The target is a putative toxin-antitoxin system toxin component of the PIN family, from the DPANN group: MRVILDTNVFISGIFWEGNYCSQIIDLWMKGKFELVVSKDTLDELVKTLKSFKIPLKIDLIEDWRKLLIENSICIETSHKLNVIKEDPDDDKFLETAIEGKAEIIVSQDNHLLRLKEFQGIKIITPKEFLDVVGDSI

The starting binder is a nanobody (VHH): QLQLVETGGGLVKPGGSLRLSCVVSGFDIALYYMAWVRQAPGKELEWVSSIYAFRGRTYYEDSVKGRFTISTDNAKNTLYLQMSSLKPEDTAVYYCARKKINTGGFDYWGQGTQVTVSS

The two are predicted to dock like this:
Amino acid sequence: MRVILDTNVFISGIFWEGNYCSQIIDLWMKGKFELVVSKDTLDELVKTLKSFKIPLKIDLIEDWRKLLIENSICIETSHKLNVIKEDPDDDKFLETAIEGKAEIIVSQDNHLLRLKEFQGIKIITPKEFLDVVGDSI
Amino acid sequence: QLQLVETGGGLVKPGGSLRLSCVVSGFDIALYYMAWVRQAPGKELEWVSSIYAFRGRTYYEDSVKGRFTISTDNAKNTLYLQMSSLKPEDTAVYYCARKKINTGGFDYWGQGTQVTVSS
């Protein structure tokens, strides 16, 4: 099963525990689904990590980038969408999902979530994703 | 380029202690589940302990709980296993290993270090 995590789902799952996002990261590390990334989604993650009020060390940010490249399905996007007018930066997750043949986008962003489905790709919350994986595993 | 090197094995009497070290190069051990796995003579590989240092999580096989402590020194990129109250059944080759993300099992292993517990 190929899955995209939006930036905030990934960050919440890595840096905090006891939430739905951290359970999703644990499932990924156990090999329960395949994570799909693109240059654009990795760049947004790195940009967000660099924006922390208490700066993370650059070595840590680069180590996370390297880990994701080595352990994810990495694709290049070639087609730009213009679907989410309220937040065009979110179109990169749709573009990545189409190119990477993802089945699910996991998001906490209402602009993405209100689509519910895009070209056969389901857009669901972290809690809904845990229900899906629990039913399938 | 990836290398895991175990040291610290040896001969020890029952009730004794040893500290195993695994020096890692080529990746940041804090971001991966790292494990100690052992193999006694003529037996299958047995998982002993795991650590995910980024979140401070540790796990132990039931027979070693309270006797063994897994830890890391992330600045030295080194994994440790502090073993105490050693028993003859702890005799084995001890390997450090990296858990493979996205699949089960381990993708990189050290060469192992022999631990022998006998009178």
């Amino acid at each position: 099963m190929r899955v995209i995590l939006d930036t905030n789902v990934f960050i919440s799952g890595i840096f905090w525990e006891g939430n739905y996002c951290s359970q999703i990261i644990d499932l990924w590390m156990k090999g329960k689904f395949e994570l799909v990334v693109s240059k654009d989604t990795l760049d947004e993650l790195v940009k967000t990590l660099k924006s922390f009020k208490i700066p993370l060390k650059i070595d840590l940010i680069e180590d996370w980038r390297k880990l994701l490249i080595e352990n994810s399905i990495c694709i290049e996007t070639s087609h730009k969408l213009n679907v989410i007018k309220e937040d065009p930066d979110d179109d990169k997750f749709l573009e990545t999902a189409i190119e990477g043949k993802a089945e699910i986008i996991v998001s906490q962003d209402n602009h993405l979530l209100r689509l519910k489905e895009f070209q056969g790709i389901k857009i669901i919350t972290p809690k809904e994703f845990l229900d899906v994986v629990g039913d399938s595993i | 380029q990836l290398q895991l090197v175990e040291t610290g094995g040896g001969l020890v009497k029952p009730g004794g202690s040893l500290r195993l070290s695994c020096v890692v190069s080529g990746f940041d051990i804090a971001l991966y589940y790292m494990a100690w796995v052992r193999q006694a003579p003529g037996k299958e590989l047995e998982w002993v302990s795991s650590i995910y240092a980024f979140r401070g999580r540790t796990y132990y096989e039931d027979s070693v709980k309270g006797r063994f402590t897994i830890s890391t020194d992330n600045a030295k990129n080194t994994l440790y296993l502090q073993m105490s109250s050693l028993k003859p059944e702890d005799t084995a080759v001890y390997y450090c290993a990296r858990k493979k993300i996205n699949t089960g099992g381990f993708d990189y292993w050290g060469q192992g270090t022999q631990v022998t517990v006998s009178s």

The site is mostly helical. The nanobody's CDR1 lies against the target's Asp63, Trp64 and Leu67. CDR2 meets both a hydrophobic patch around the target's Ile14 and Phe15 and its acidic Glu17 and Asp26, while CDR3 reaches the target's Trp28 and Asn71. Numbering is sequential along each chain and follows no antibody scheme. All structures and outcomes here are computed predictions, and none comes from an experiment.

The first step combines Tyr32Val in CDR1 with Arg57Tyr in CDR2, and scores below the starting design. The binder's Tyr32 originally rests on the target's Leu67, and its Arg57 forms salt bridges with the target's Glu17 and Asp26. The variant has no reliable predicted pose. Losing either the ring or the positive charge could be responsible, and neither change is kept.

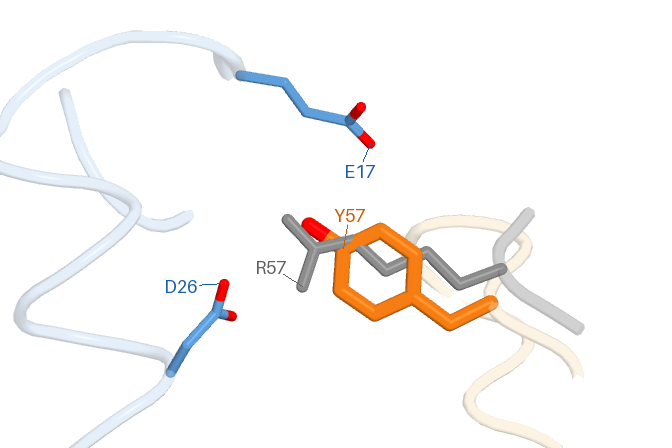
Arg57Tyr is shown near the target's Glu17 and Asp26, with the old side chain gray, the new one orange and target residues blue. Dashes in these pictures mark polar contacts in a single prediction; the text goes by what most predictions agree on, which may be fewer bonds.

Tyr33Phe, in CDR1, also scores below the start. The tyrosine lies against the target's Met29, and phenylalanine offers the same ring without the hydroxyl. That suggests the hydroxyl matters, though the variant is placed too uncertainly to show how.

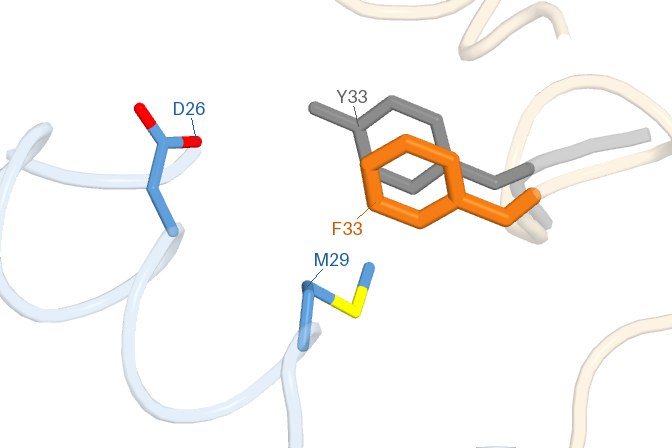
Tyr33Phe is shown with the target's Asp26 and Met29.

In CDR3, Ile101Val scores below the start as well. Isoleucine touches the target's Trp28, Leu67 and Asn71. Valine is one carbon smaller and may fill that space less well, but there is no dependable pose to confirm it.

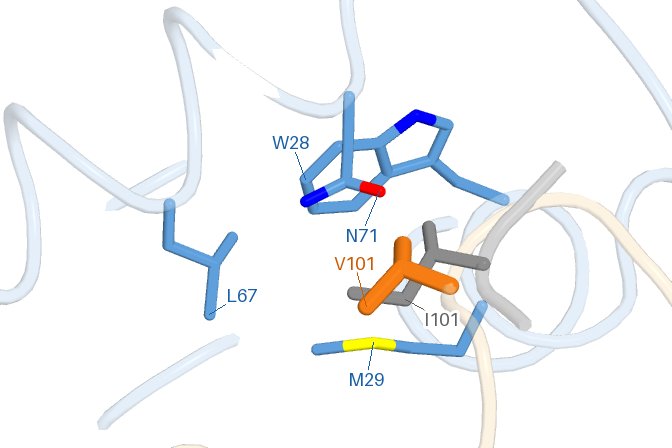
Ile101Val appears among the target's Trp28, Met29, Leu67 and Asn71.

One position along, Asn102Arg scores above the start and becomes the best design so far. Asparagine hydrogen bonds to the target's Trp28 and to the backbone of its Asn71. Arginine instead bonds to the target backbone at Trp28 and Phe33, forms a salt bridge with Glu34, and lies along Trp28, Met29, Gly31 and Asn71. Its main chain also bonds to that of the target's Met29. These gains seem to outweigh the packing lost between binder Tyr33 and target Met29, and between binder Ile101 and target Trp28.

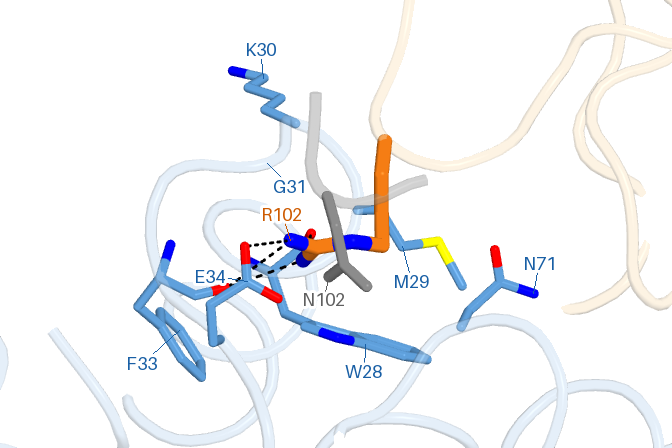
Asn102Arg is shown with target residues including Trp28, Met29, Phe33 and Glu34.

Arg57Asn and Arg102Lys together score below this new design. Asparagine cannot reproduce the salt bridges from the binder's Arg57 to the target's Glu17 and Asp26, while lysine keeps the charge at 102 but has fewer hydrogen bond donors. With no trustworthy pose, either loss remains a possible cause.

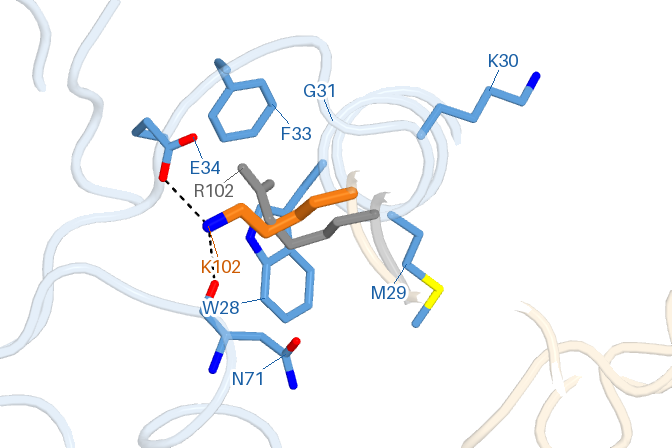
Arg102Lys is drawn beside the target's Trp28, Met29, Phe33 and Glu34.

Pairing Asp28Pro in CDR1 with Arg55Ile in CDR2 scores far below the best design so far. The binder's Asp28 sits near a like charge, the target's Asp63. Its Arg55 forms a salt bridge with the target's Asp26 and hydrogen bonds to the target backbone at Gly13 and Ser22. An isoleucine side chain can do neither, which makes it the likelier culprit, although the changes come together and the variant's placement is uncertain.

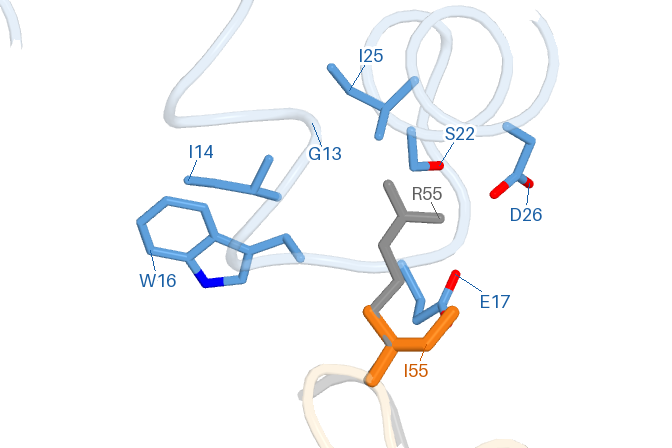
Arg55Ile, laid onto the earlier design's pose, is shown with the target's Gly13, Glu17, Ser22 and Asp26.

The next step, Leu31Ile with Arg102Lys, scores below the best design so far. In CDR1, isoleucine still meets the target's Asp63, Trp64 and Leu67 but loses leucine's contact with Leu60. Lysine retains the salt bridge to the target's Glu34 and the main-chain bond to Met29, but trades the bonds to the Trp28 and Phe33 backbone for a bond to that of Asn71. Either change could account for the drop.

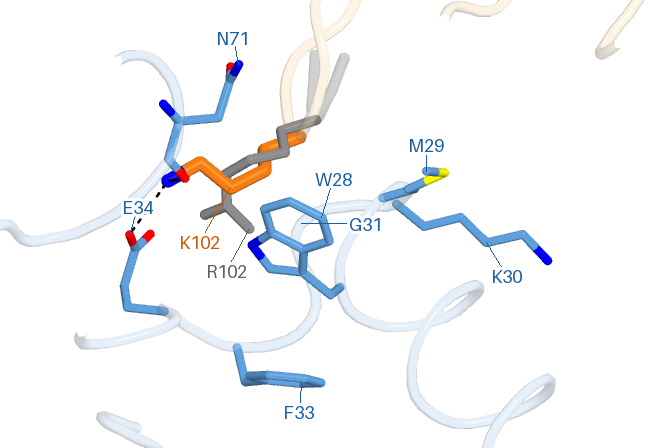
Arg102Lys is shown with the target's Trp28, Phe33, Glu34 and Asn71.

With Ala30Ile in CDR1 and Lys100Gly in CDR3, the nanobody scores above the best design so far, and both changes are carried forward. Neither old residue touches the target consistently. Isoleucine now reaches the target's Leu60, while glycine only grazes its Met29. Elsewhere, binder Phe54 picks up target Leu56, and binder Arg55 bonds to the backbone of target Trp16. The binder's Arg57 loses its salt bridge to target Asp26, and its Ile101 leaves target Leu67. Extra hydrophobic contact or a more flexible CDR3 could be helping, and this step cannot separate them.

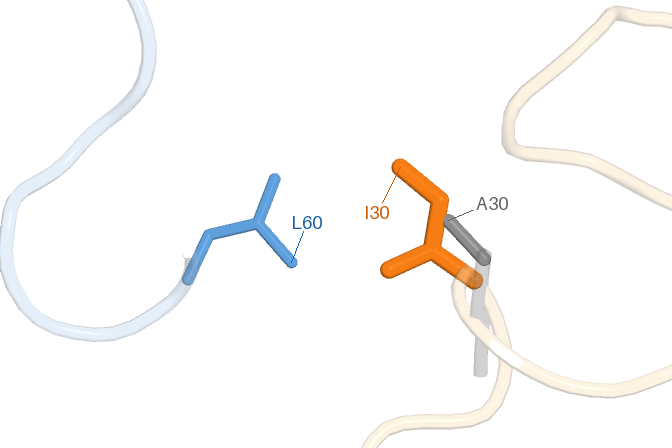
Ala30Ile is shown next to the target's Leu60.

Asp28Pro, now on its own, scores above that design and is kept. Proline rests against the target's Asp63 without bringing a negative charge to it, which probably relieves repulsion, and it may also stiffen CDR1. The binder's Phe54 gains contact with target Leu60, and its Ile101 returns to target Leu67. Although the surrounding design has changed, this points further to Arg55Ile as the problem in the earlier pair.

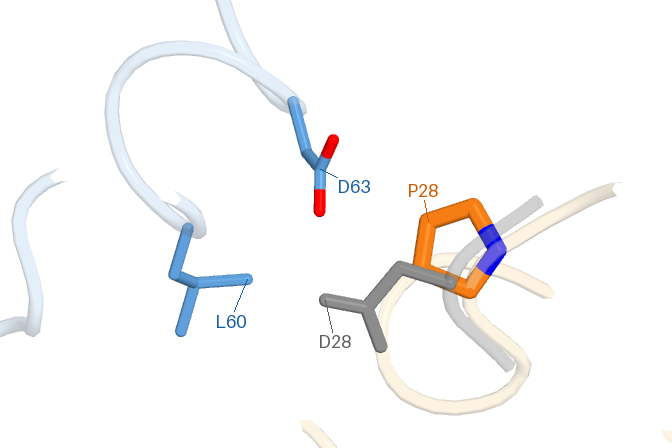
Asp28Pro appears with the target's Leu60 and Asp63.

In CDR2, Phe54Leu scores far below the best design so far. The ring spans a hydrophobic patch made of the target's Ile14, Phe15, Leu56, Leu60 and Trp64, whereas leucine misses Leu56 and Leu60. Binder Arg55 also loses its bond to the target's Trp16 backbone. The binder's Tyr33 and Tyr52 gain contact with target Met29, and Tyr33 bonds to target Asp26, but this apparently cannot make up for a patch left partly uncovered.

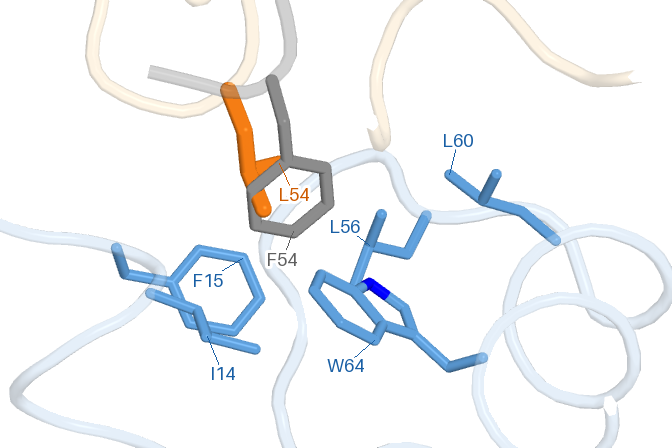
Phe54Leu is shown among the target's Ile14, Phe15, Leu56, Leu60 and Trp64.

Tyr32Ile likewise scores far below the best design so far. Tyrosine leans on the target's Leu67, while isoleucine makes no lasting contact with the target. A short, branched side chain seems unable to bridge the gap, which would also fit the earlier pair containing valine here.

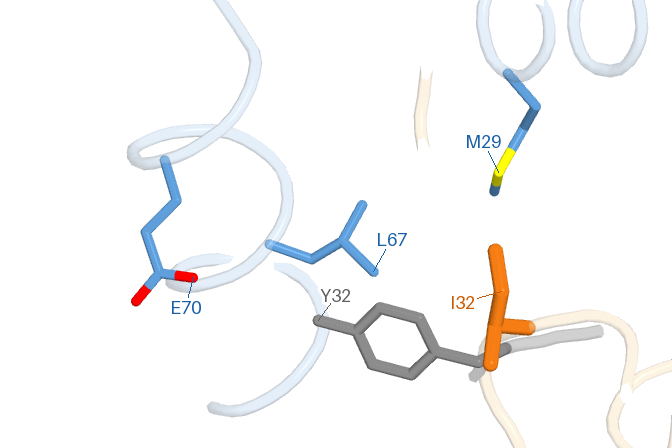
Tyr32Ile is drawn with the target's Met29, Leu67 and Glu70.

Thr103Gln, in CDR3, scores about level with the best design so far, so threonine stays. Both residues merely brush the target's Met29, suggesting that this position lies at the fringe of the interface.

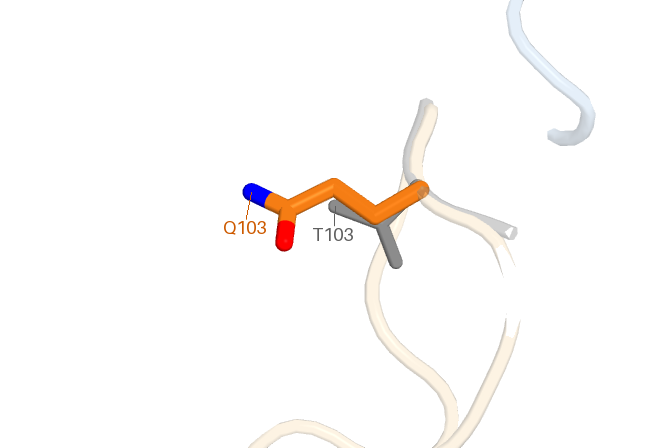
Thr103Gln is shown alone, with no target residue close enough to draw.

Making Ile30Thr and Ile101Thr together gives a design that scores far below the best so far. The binder's Ile30 had covered the target's Leu60, and its Ile101 the target's Leu67 and Asn71. Smaller, polar threonines are plausibly poor partners for those leucines, but the prediction settles on no clear pose and neither change is tested alone.

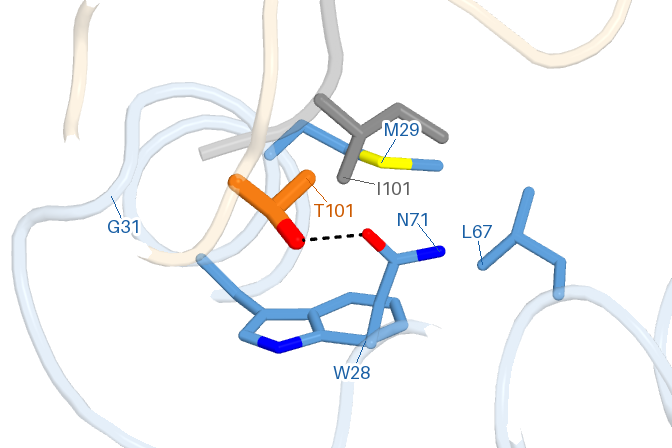
Ile101Thr appears with the target's Trp28, Met29, Gly31, Leu67 and Asn71.

Back in CDR1, Leu31Met scores far below the best design so far. Methionine touches the same target residues as leucine, namely Leu60, Asp63, Trp64 and Leu67, so the contacts do not explain the drop. Leucine's branched shape may simply fit better.

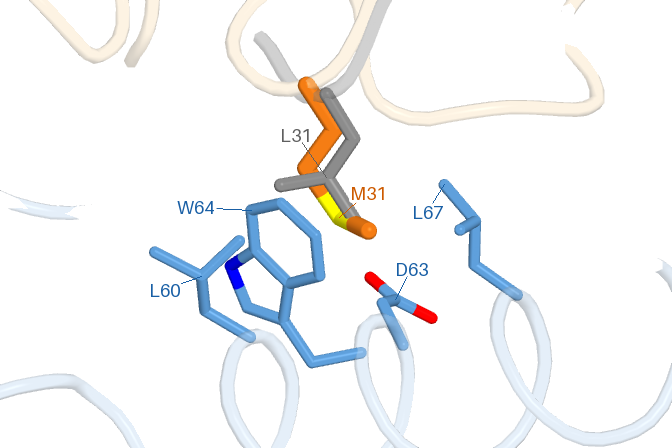
Leu31Met is shown against the target's Leu60, Asp63, Trp64 and Leu67.

At the same position, Leu31Phe also scores far below the best design so far. Where leucine nestles among the target's Leu60, Asp63, Trp64 and Leu67, the phenylalanine variant cannot be placed with confidence. Taken with the methionine and isoleucine variants, this suggests that the spot selects for shape as well as hydrophobicity.

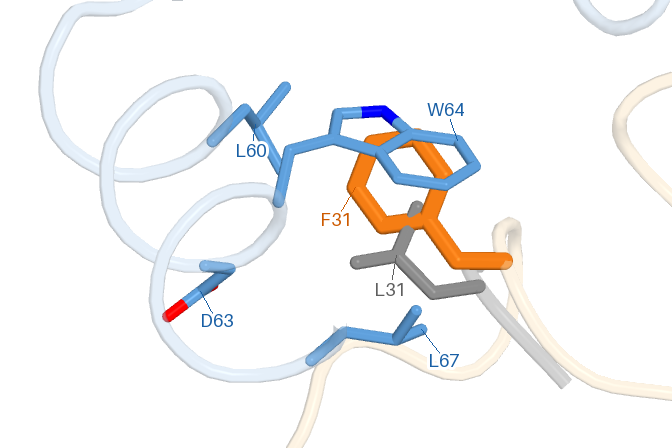
Leu31Phe is drawn with the target's Leu60, Asp63, Trp64 and Leu67.

Arg102Gln scores above the best design so far and is carried forward. By this stage the arginine lies against the target's Trp28, Gly31, Glu34 and Asn71 but no longer forms its salt bridge. Glutamine gives up that packing, keeps the hydrogen bonds to the target backbone at Met29 and Phe33, and restores the bond at Trp28. The binder's Ile101 also regains target Trp28. Reaching the backbone thus seems to matter more than charge, and glutamine may have a length that the original asparagine lacks, without arginine's bulk.

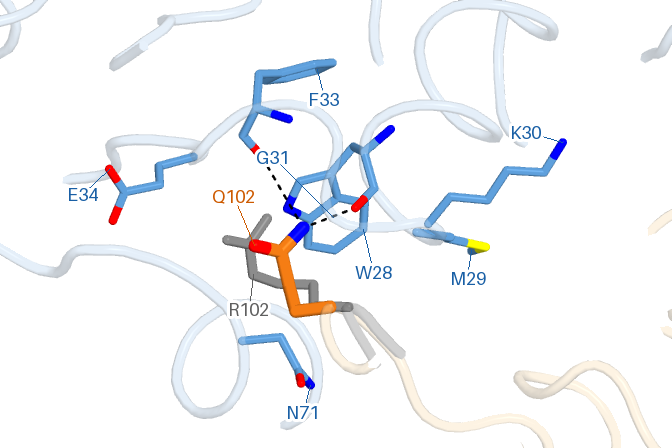
Arg102Gln is shown with the target's Trp28, Met29, Phe33 and Glu34.

In CDR2, Arg57Lys scores about the same as the best design so far, and arginine is retained. Both side chains lie against the target's Glu17 and form a salt bridge with it, so either source of positive charge appears to serve.

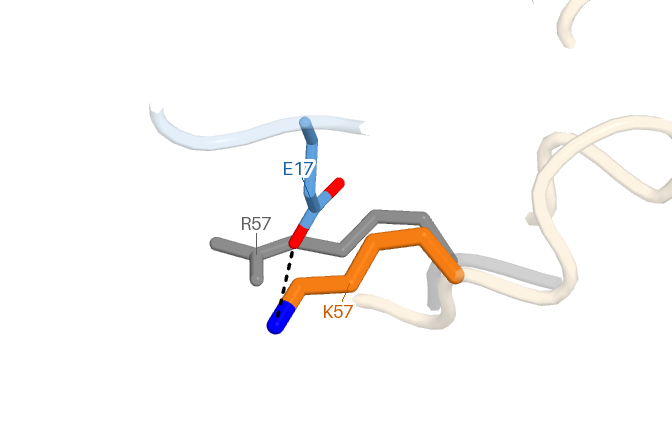
Arg57Lys appears beside the target's Glu17.

Tyr32Trp scores on a par with the best design so far, leaving tyrosine in place. Tryptophan preserves the contact with the target's Leu67 that isoleucine loses, consistent with a preference for a large aromatic side chain.

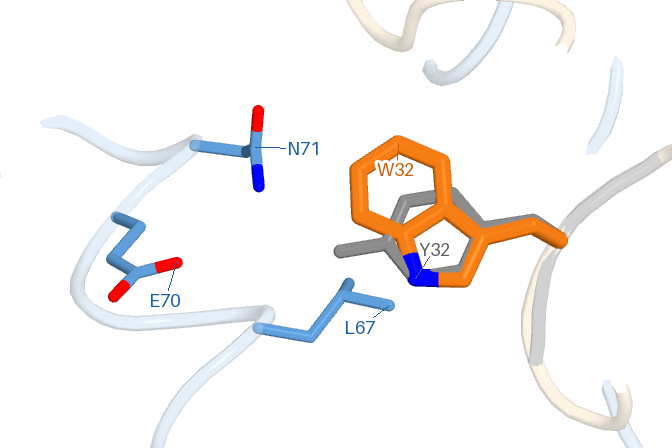
Tyr32Trp is shown with the target's Leu67, Glu70 and Asn71.

The best design overall carries Asp28Pro, Ala30Ile, Lys100Gly and Asn102Gln, has a confidently predicted interface, and scores far above the start: QLQLVETGGGLVKPGGSLRLSCVVSGFPIILYYMAWVRQAPGKELEWVSSIYAFRGRTYYEDSVKGRFTISTDNAKNTLYLQMSSLKPEDTAVYYCARKGIQTGGFDYWGQGTQVTVSS

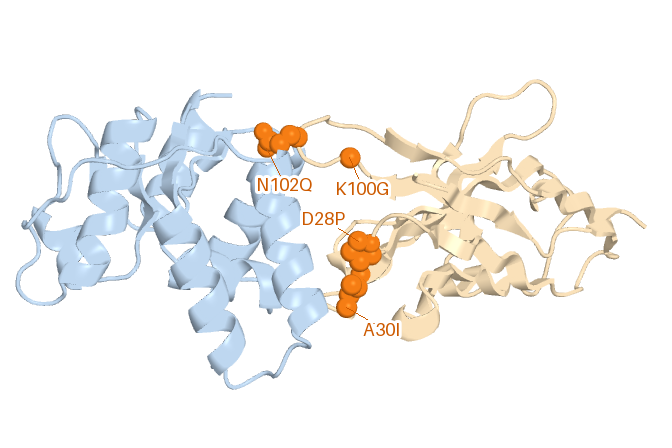
The whole final complex is shown with the target pale blue, the binder pale orange and the side chains that differ from the start as orange spheres.

Against this target, the predictions favor a binder that fits the hydrophobic surface closely. That means phenylalanine at binder position 54 across the target's Ile14, Phe15, Leu56, Leu60 and Trp64, and leucine at 31 on the helix bearing Trp64. Tyrosine or tryptophan at 32 and isoleucine at 101 cover the target's Leu67. Isoleucine at 30 and glycine at 100 are favored as a pair, with their separate contributions unknown.

Around that core, the predictions favor partners for the target's acids and exposed backbone. On the binder, these are arginine at 55 for the target's Asp26 and nearby backbone, arginine or lysine at 57 for its Glu17, and glutamine at 102 for its backbone at Trp28 and Phe33. Tyrosine is preferred at 33, where it hydrogen bonds to the target's Asp26 in the final model. The predictions disfavor an acid at 28 facing the target's Asp63, where proline does better, along with smaller side chains at 32, 54 or 101 and replacements for leucine at 31, even hydrophobic ones.